The target is the FeoB-type G domain of the Fe(2+) transporter FeoB from Methanocaldococcus jannaschii.

Target sequence: SYEIALIGNPNVGKSTIFNALTGENVYIGNWPGVTVEKKEGEFEYNGEKFKVVDLPGVYSLTANSIDEIIARDYIINEKPDLVVNIVDATALERNLYLTLQLMEMGANLLLALNKMDLAKSLGIEIDVDKLEKILGVKVVPLSAAKKMGIEDLKKAISIAVKD

Starting nanobody, numbered sequentially: QLQLVESGGGLVQAGGSMRLSCAASGSSSNGLSGWHRQAPGKQRELVAAIVGGYSAYDDSVKGRFTISRDNTKNTVYLQMNSLKVEDTAVYYCARLDINSGKVEFYWGQGTQVTVSS

Computed backbone of the complex, before any changes:
């Protein structure tokens, strides 16, 4: 099976996306050597199995907090098949700081651009194709709270893990 | 409406240095800025990006190129050192303007960089 890591700033909807991907196939434990909760789950797409690891919410990977250390160390040492960076469409600048750090680490990266419904209601228009071209990273728009775009995300994950 | 104007390109010998500038005319903004390049017969590729003071680079230019921003001049720079023939391309600046939830995308017209052996 493939291993997928979910990462993003706090409050970007990462928990909602995790639950939408994995349903009730969830295991809860702790990260090694610490009492920080670790969530793992799985989903199936076109006969292939994907393990999903929910990393702590972080604003950066500078390793100044236990959450940052956990997230950074996991990506460097475990080398997941894909890192899905969940980004809040209404706060792109703040979220893109982490995105650039992930790119610098050489992660196989996919952007899940969440809260597109809220962005639209606030008059924010985001051209996904142009964002992909500027970043050089595949971008999947979604509204996880409304369960919109989750199948597109599963499809994009299934393609991106093979890069 | 924001316009991006690249300058500083030209001919340079391999091993040399060059600095590209991307000046924005119009209202000032913050957000992501980047430099892309397109060699003959190839796809345009991102070579450097900067947001919130953090810079990231494509592996092919890491250690040789430096992106920087001067907010007082609304200008983004690409300092290119130890140039190689493979760096020959049209270089485009790009900006993702993120102001108060408004997101706009801009590209410059491009400037030619030619590295001779």
């Amino acid at each position: 099976s493939y291993e997928i890591a979910l990462i993003g700033n706090p409050n970007v909807g990462k928990s909602t996306i995790f639950n939408a991907l994995t349903g009730e196939n969830v295991y809860i434990g702790n990260w090694p050597g610490v009492t920080v909760e670790k969530k793992e789950g799985e989903f199936e797409y076109n006969g292939e199995k994907f393990k999903v690891v929910d990393l702590p919410g972080v604003y950066s990977l500078t390793a100044n907090s236990i959450d940052e250390i956990i997230a950074r160390d996991y990506i460097i040492n475990e080398k997941p098949d894909l890192v899905v960076n969940i980004v809040d469409a209404t706060a792109l600048e703040r979220n893109l700081y982490l995105t650039l750090q992930l790119m610098e680490m050489g992660a196989n990266l996919l952007l899940a651009l969440n809260k597109m419904d809220l962005a639209k209601s606030l008059g924010i228009e985001i051209d996904v194709d142009k964002l992909e071209k500027i970043l050089g990273v595949k971008v999947v728009p979604l509204s996880a709270a409304k369960k919109m775009g989750i199948e597109d995300l599963k499809k994009a994950i299934s393609i991106a893990v093979k890069d | 409406q924001l316009q991006l104007v690249e300058s500083g390109g030209g001919l340079v010998q391999a091993g040399g240095s060059m600095r590209l500038s991307c000046a924005a005319s119009g209202s000032s903004s913050n957000g992501l800025s980047g430099w892309h390049r397109q060699a003959p017969g190839k796809q345009r590729e991102l070579v450097a990006a900067i947001v919130g003071g953090y810079s990231a680079y494509d592996d092919s230019v890491k250690g040789r190129f430096t992106i920087s921003r001067d907010n007082t001049k609304n200008t983004v720079y690409l300092q290119m050192n130890s140039l190689k023939v493979e760096d020959t391309a049209v270089y485009y600046c790009a900006r993702l303007d993120i102001n108060s939830g408004k997101v706009e995308f801009y590209w410059g017209q491009g400037t030619q960089v030619t590295v001779s052996s």

None of these binders has been made or assayed; all structures and outcomes are computed predictions.

## Candidate 1

Mutating the binder's alanine 56 to lysine gives a candidate that ranks worse. Ala56 rests against target Leu100, whereas Lys56 only grazes target Ala107 and Val137, with the nanobody docked differently. A long, charged side chain probably fits poorly against the leucine.

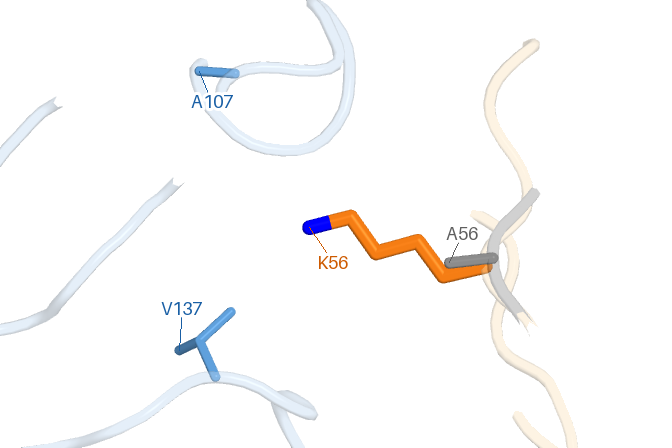
Alanine 56 to lysine, with the old binder overlaid on the new pose: old side chain gray, new orange, target Ala107 and Val137 blue. Dashes in these pictures mark polar contacts in a single prediction; only those that persist from model to model count as bonds in the text.

## Candidate 2

Tyrosine 57 to lysine, in CDR2, ranks better, and this candidate becomes the parent, the design on which further mutations are made. The backbone hydrogen bond from position 57 to target Glu104 disappears, as does binder Lys62's salt bridge to that glutamate. These losses do not explain the improvement.

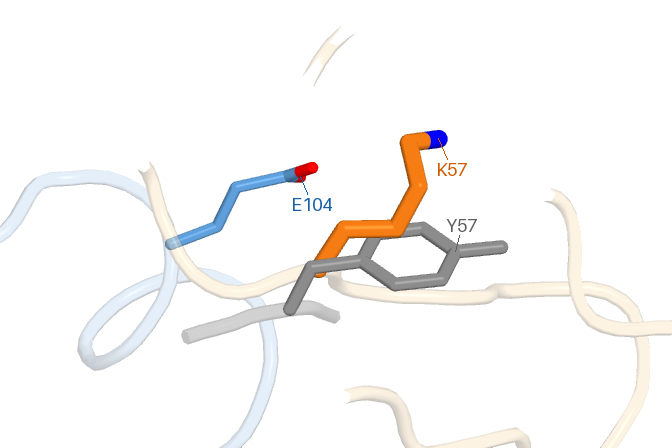
Tyrosine 57 to lysine, beside target Glu104.

## Candidate 3

Glycine 101 to leucine with phenylalanine 105 to aspartate, both in CDR3, is predicted to bind worse. Leu101 settles against target Gly123, but Asp105 gives up the ring's packing against target Asp127, Lys130, Leu131 and Ile134. A carboxylate plausibly suits this partly hydrophobic patch poorly, although either mutation could be responsible.

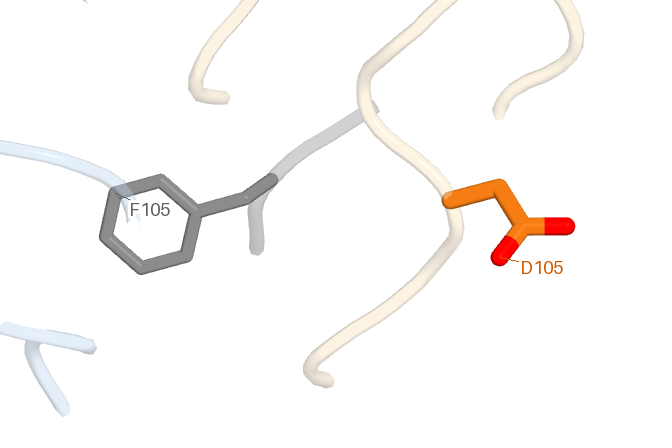
Phenylalanine 105 to aspartate, with the old binder overlaid on the new pose.

## Candidate 4

Valine 51 to lysine with valine 103 to leucine is inferior by the score. In CDR3, Leu103 retains contact with target Leu92 and Ile126. In CDR2, Lys51 forms a salt bridge to target Glu93 but leaves target Leu100, as do binder Ala49 and Tyr54. The charge pair may not repay the lost hydrophobic packing.

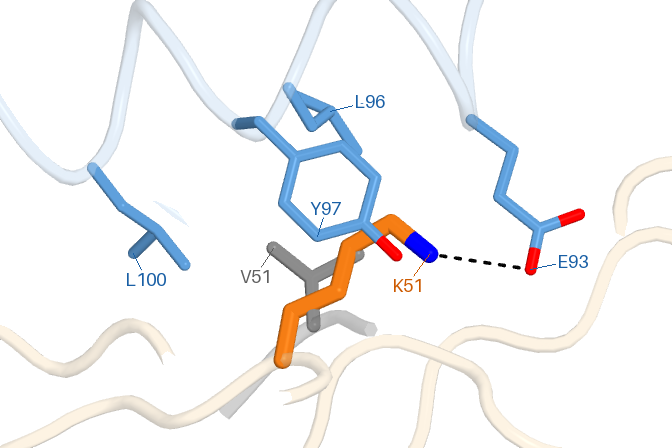
Valine 51 to lysine, with target Glu93, Leu96, Tyr97 and Leu100.

## Candidate 5

Combining tyrosine 54 to leucine with lysine 102 to aspartate ranks far worse. Leu54, in CDR2, still meets target Tyr97 and Gln101, but loses target Leu100 and the hydrogen bond to target Glu104. Lys102 has no stable partner, while Asp102 brushes target Gly123 and Glu125, so repulsion between the acids may contribute.

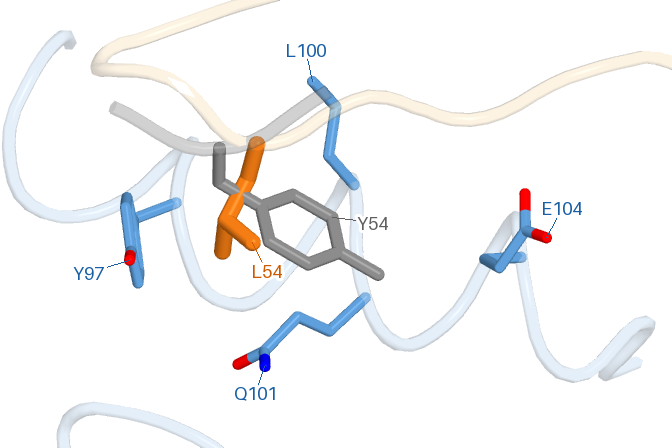
Tyrosine 54 to leucine, with target Tyr97, Leu100, Gln101 and Glu104.

## Candidate 6

With phenylalanine 105 to arginine, the nanobody is expected to be a far weaker binder. The pose changes, and Arg105 forms a salt bridge with target Glu104 instead of covering target Leu131 and Ile134. This single mutation suggests that the patch accommodates a charge badly.

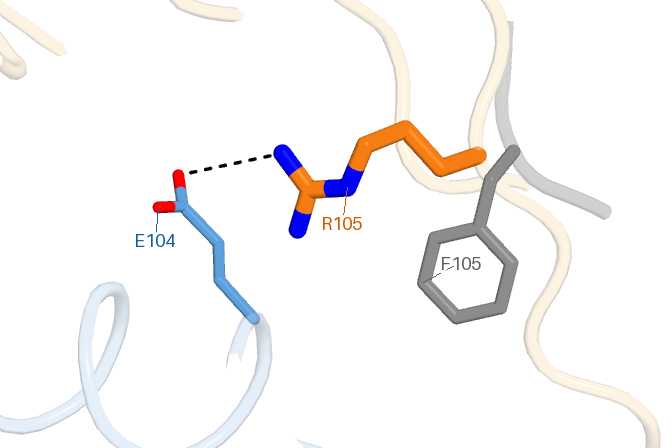
Phenylalanine 105 to arginine near target Glu104, with the old binder overlaid on the new pose.

## Candidate 7

Valine 51 to leucine with glycine 101 to lysine ranks far better, and both are carried forward. Leu51 keeps target Tyr97 and exchanges target Leu100 for Leu96. Where Gly101 only skims a target loop, Lys101 lies along target Leu122, Gly123 and Ile124 and hydrogen bonds to the Leu122 backbone. Longer reach may help at both sites, but their contributions cannot be separated.

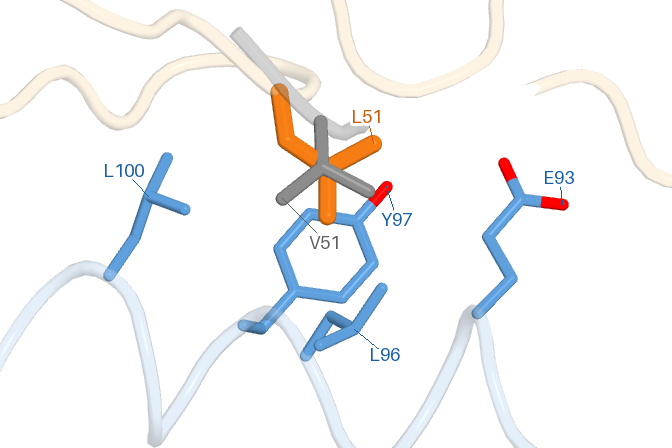
Valine 51 to leucine, with target Glu93, Leu96, Tyr97 and Leu100.

## Candidate 8

Serine 55 to valine with alanine 56 to lysine is predicted to bind far worse than the new parent. Position 55 remains peripheral. Lys56 keeps target Met103 and Glu104 but loses Leu100, and binder Lys57 and Lys62 lose the hydrogen bonds they make to Glu104 in this parent. As in candidate 1, position 56 seems short of room for lysine.

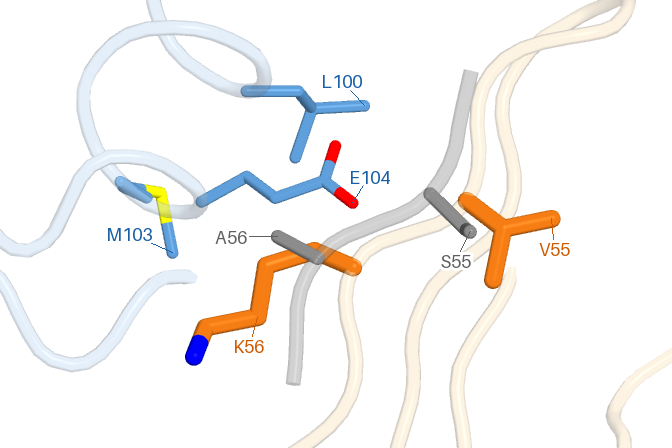
Serine 55 to valine and alanine 56 to lysine, with target Leu100, Met103 and Glu104.

## Candidate 9

Tyrosine 54 to valine ranks about the same, so the parent stays. Tyr54 contacts target Tyr97 and Gln101, while Val54 contacts target Tyr97 and Leu100. In this parent the aromatic ring appears dispensable.

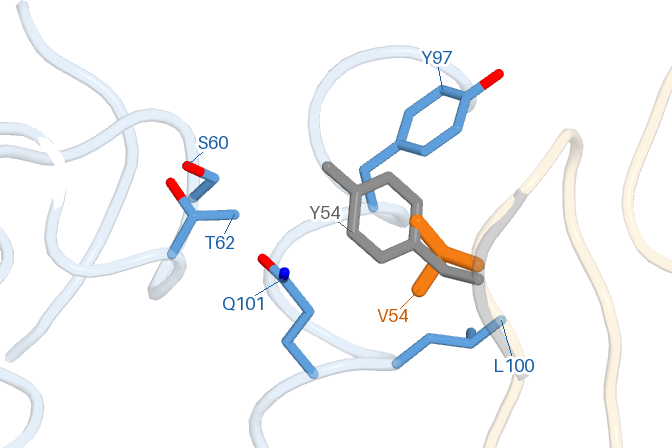
Tyrosine 54 to valine, with target residues including Tyr97, Leu100 and Gln101.

## Candidate 10

Valine 103 to isoleucine with phenylalanine 105 to valine leaves the ranking essentially unchanged and is not kept. Ile103 holds target Leu92 and Ile126 and adds a backbone hydrogen bond with target Glu125. Val105 retains target Lys130 and Ile134 but loses Leu131, which binder Leu96 now reaches. Gains and losses may cancel.

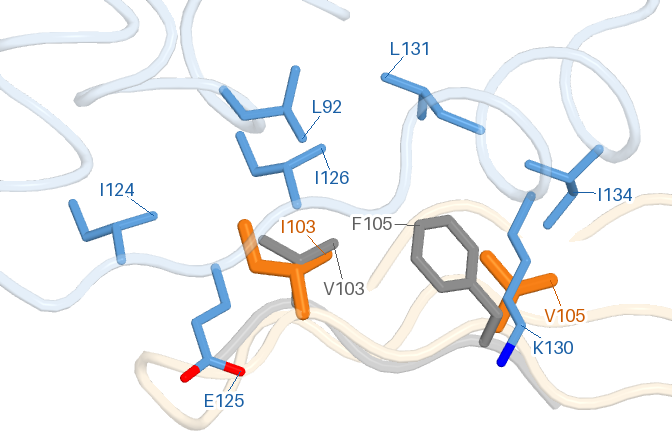
Valine 103 to isoleucine and phenylalanine 105 to valine, with target residues including Glu125, Ile126 and Ile134.

## Candidate 11

Lysine 57 to valine is far inferior by the score. The backbone hydrogen bond to target Glu104 survives, but CDR3 loses contacts with target Leu92 and Ile124. Together with candidate 2, this suggests that a positive charge near Glu104 helps, although the local contacts do not establish it.

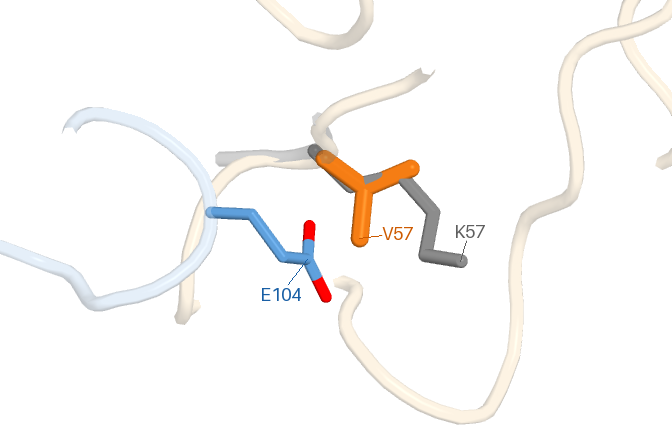
Lysine 57 to valine, beside target Glu104.

## Candidate 12

A far weaker binder is expected from leucine 51 to asparagine with phenylalanine 105 to tyrosine. Tyr105 preserves the ring's contacts and adds a hydrogen bond to the backbone of target Asp127. Asn51 keeps target Tyr97 but loses target Leu96. Reduced hydrophobic packing or the cost of burying a hydroxyl could be responsible.

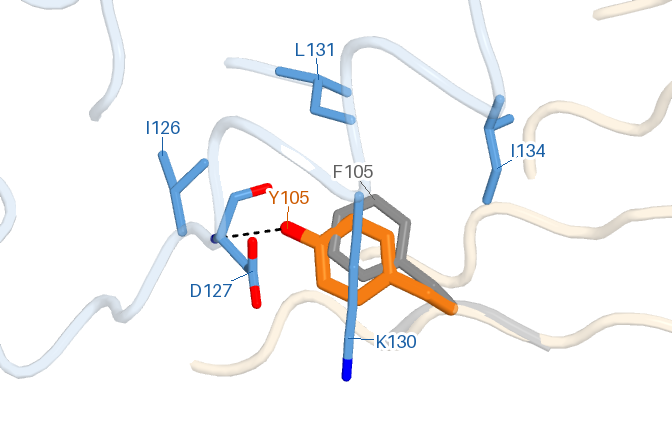
Phenylalanine 105 to tyrosine, with target Ile126, Asp127, Lys130, Leu131 and Ile134.

## Candidate 13

Leucine 51 to tyrosine with phenylalanine 105 to serine ranks slightly worse. Tyr51 adds target Leu100 to the leucine's contacts and hydrogen bonds to the backbone of target Glu93. Ser105 scarcely reaches target Lys130 and Ile134. The extra contacts at 51 may partly offset the missing ring.

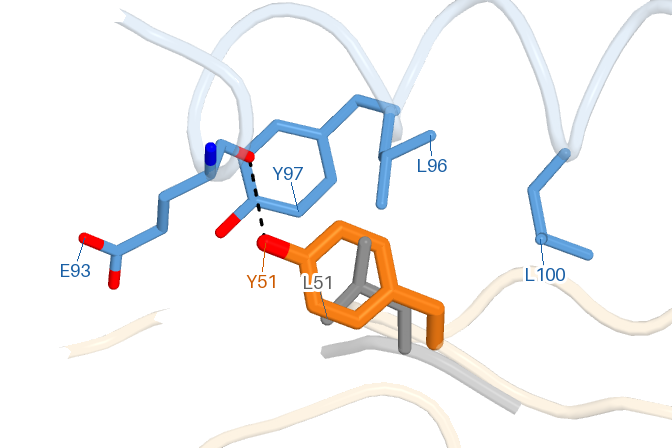
Leucine 51 to tyrosine, with target Glu93, Leu96, Tyr97 and Leu100.

## Candidate 14

Isoleucine 98 to phenylalanine with valine 103 to isoleucine is predicted to bind slightly better and becomes the parent. Phe98, in CDR3, keeps target Leu92 and Glu93 and extends to target Leu96. Ile103 leaves Leu92, stays on target Ile126 and again pairs its backbone with target Glu125. Either the broader hydrophobic contact or that pairing could supply the small gain.

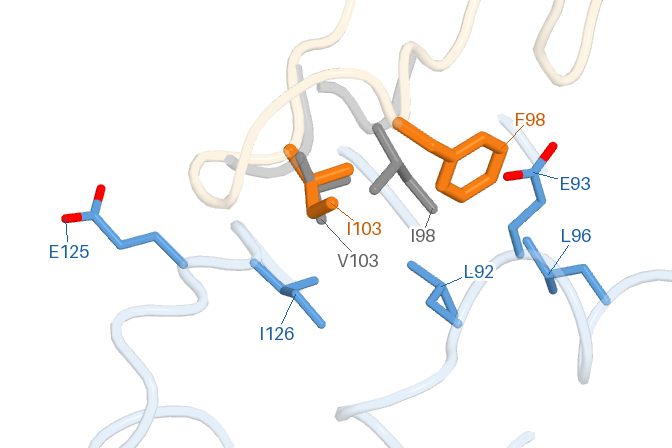
Isoleucine 98 to phenylalanine and valine 103 to isoleucine, with target Leu92, Glu93, Leu96, Glu125 and Ile126.

## Candidate 15

Leucine 51 to phenylalanine with the binder's leucine 96 to valine ranks slightly worse. Phe51 covers target Leu96, Tyr97 and Leu100, as Leu51 already does in this parent, and Val96 packs more closely against target Ile134. Binder Tyr54 loses target Tyr97, and binder Lys57 its hydrogen bond to target Glu104, perhaps because CDR2 shifts.

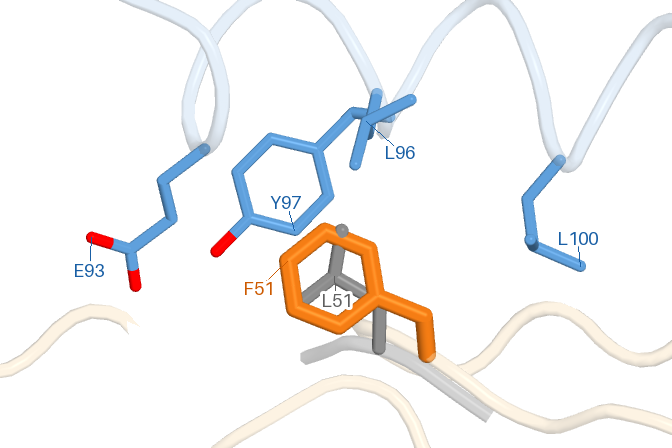
Leucine 51 to phenylalanine, with target Glu93, Leu96, Tyr97 and Leu100.

## Candidate 16

Phenylalanine 98 to arginine ranks far worse. The complex cannot be modelled reliably, so no new contacts can be assigned. Replacing the ring that covers target Leu92 and Leu96 with a charged group is a plausible cause.

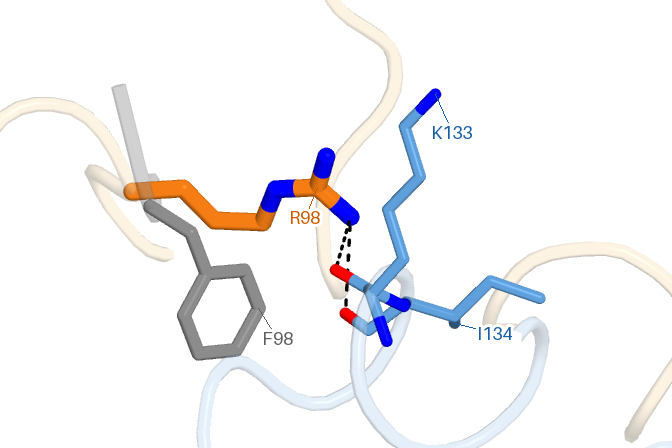
Phenylalanine 98 to arginine, with target Lys133 and Ile134 and the old binder overlaid on the new pose.

## The resulting design

Candidate 14 is the best overall and ranks far better than the start. It carries valine 51 to leucine, tyrosine 57 to lysine, isoleucine 98 to phenylalanine, glycine 101 to lysine and valine 103 to isoleucine.

Final sequence: QLQLVESGGGLVQAGGSMRLSCAASGSSSNGLSGWHRQAPGKQRELVAAILGGYSAKDDSVKGRFTISRDNTKNTVYLQMNSLKVEDTAVYYCARLDFNSKKIEFYWGQGTQVTVSS

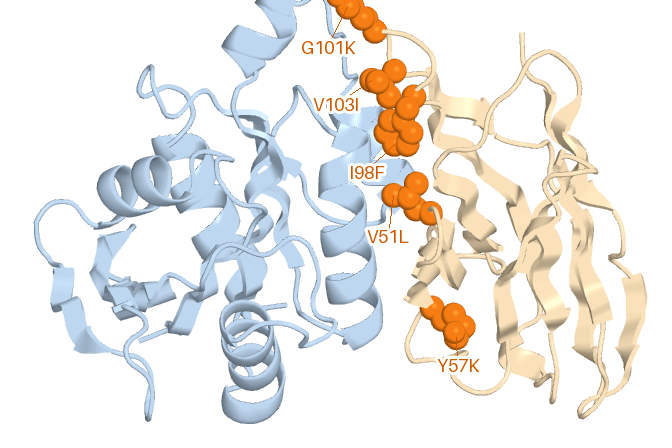
The final complex, with the target pale blue, the binder pale orange and mutated side chains as orange spheres.

The predictions favor hydrophobic cover for the target's helices. Binder Leu51, Tyr54 and Phe98 share the surface formed by target Leu92, Leu96, Tyr97 and Leu100, with valine tolerated at 54. Binder Phe105, Trp107 and His36 gather around target Ile134. Near target Glu104, the preferred binder residues are a small alanine at 56 and lysine at 57. Along target residues 122 to 126, binder Lys101 and Ile103 combine packing with hydrogen bonds to the backbone, though neither mutation is assessed alone.

The predictions disfavor lysine at binder position 56, valine at 57 and arginine at 98 or 105. Paired mutations also cast doubt on lysine or asparagine at 51 and aspartate at 102 or 105. On this target, a new salt bridge appears to be a poor trade for hydrophobic packing.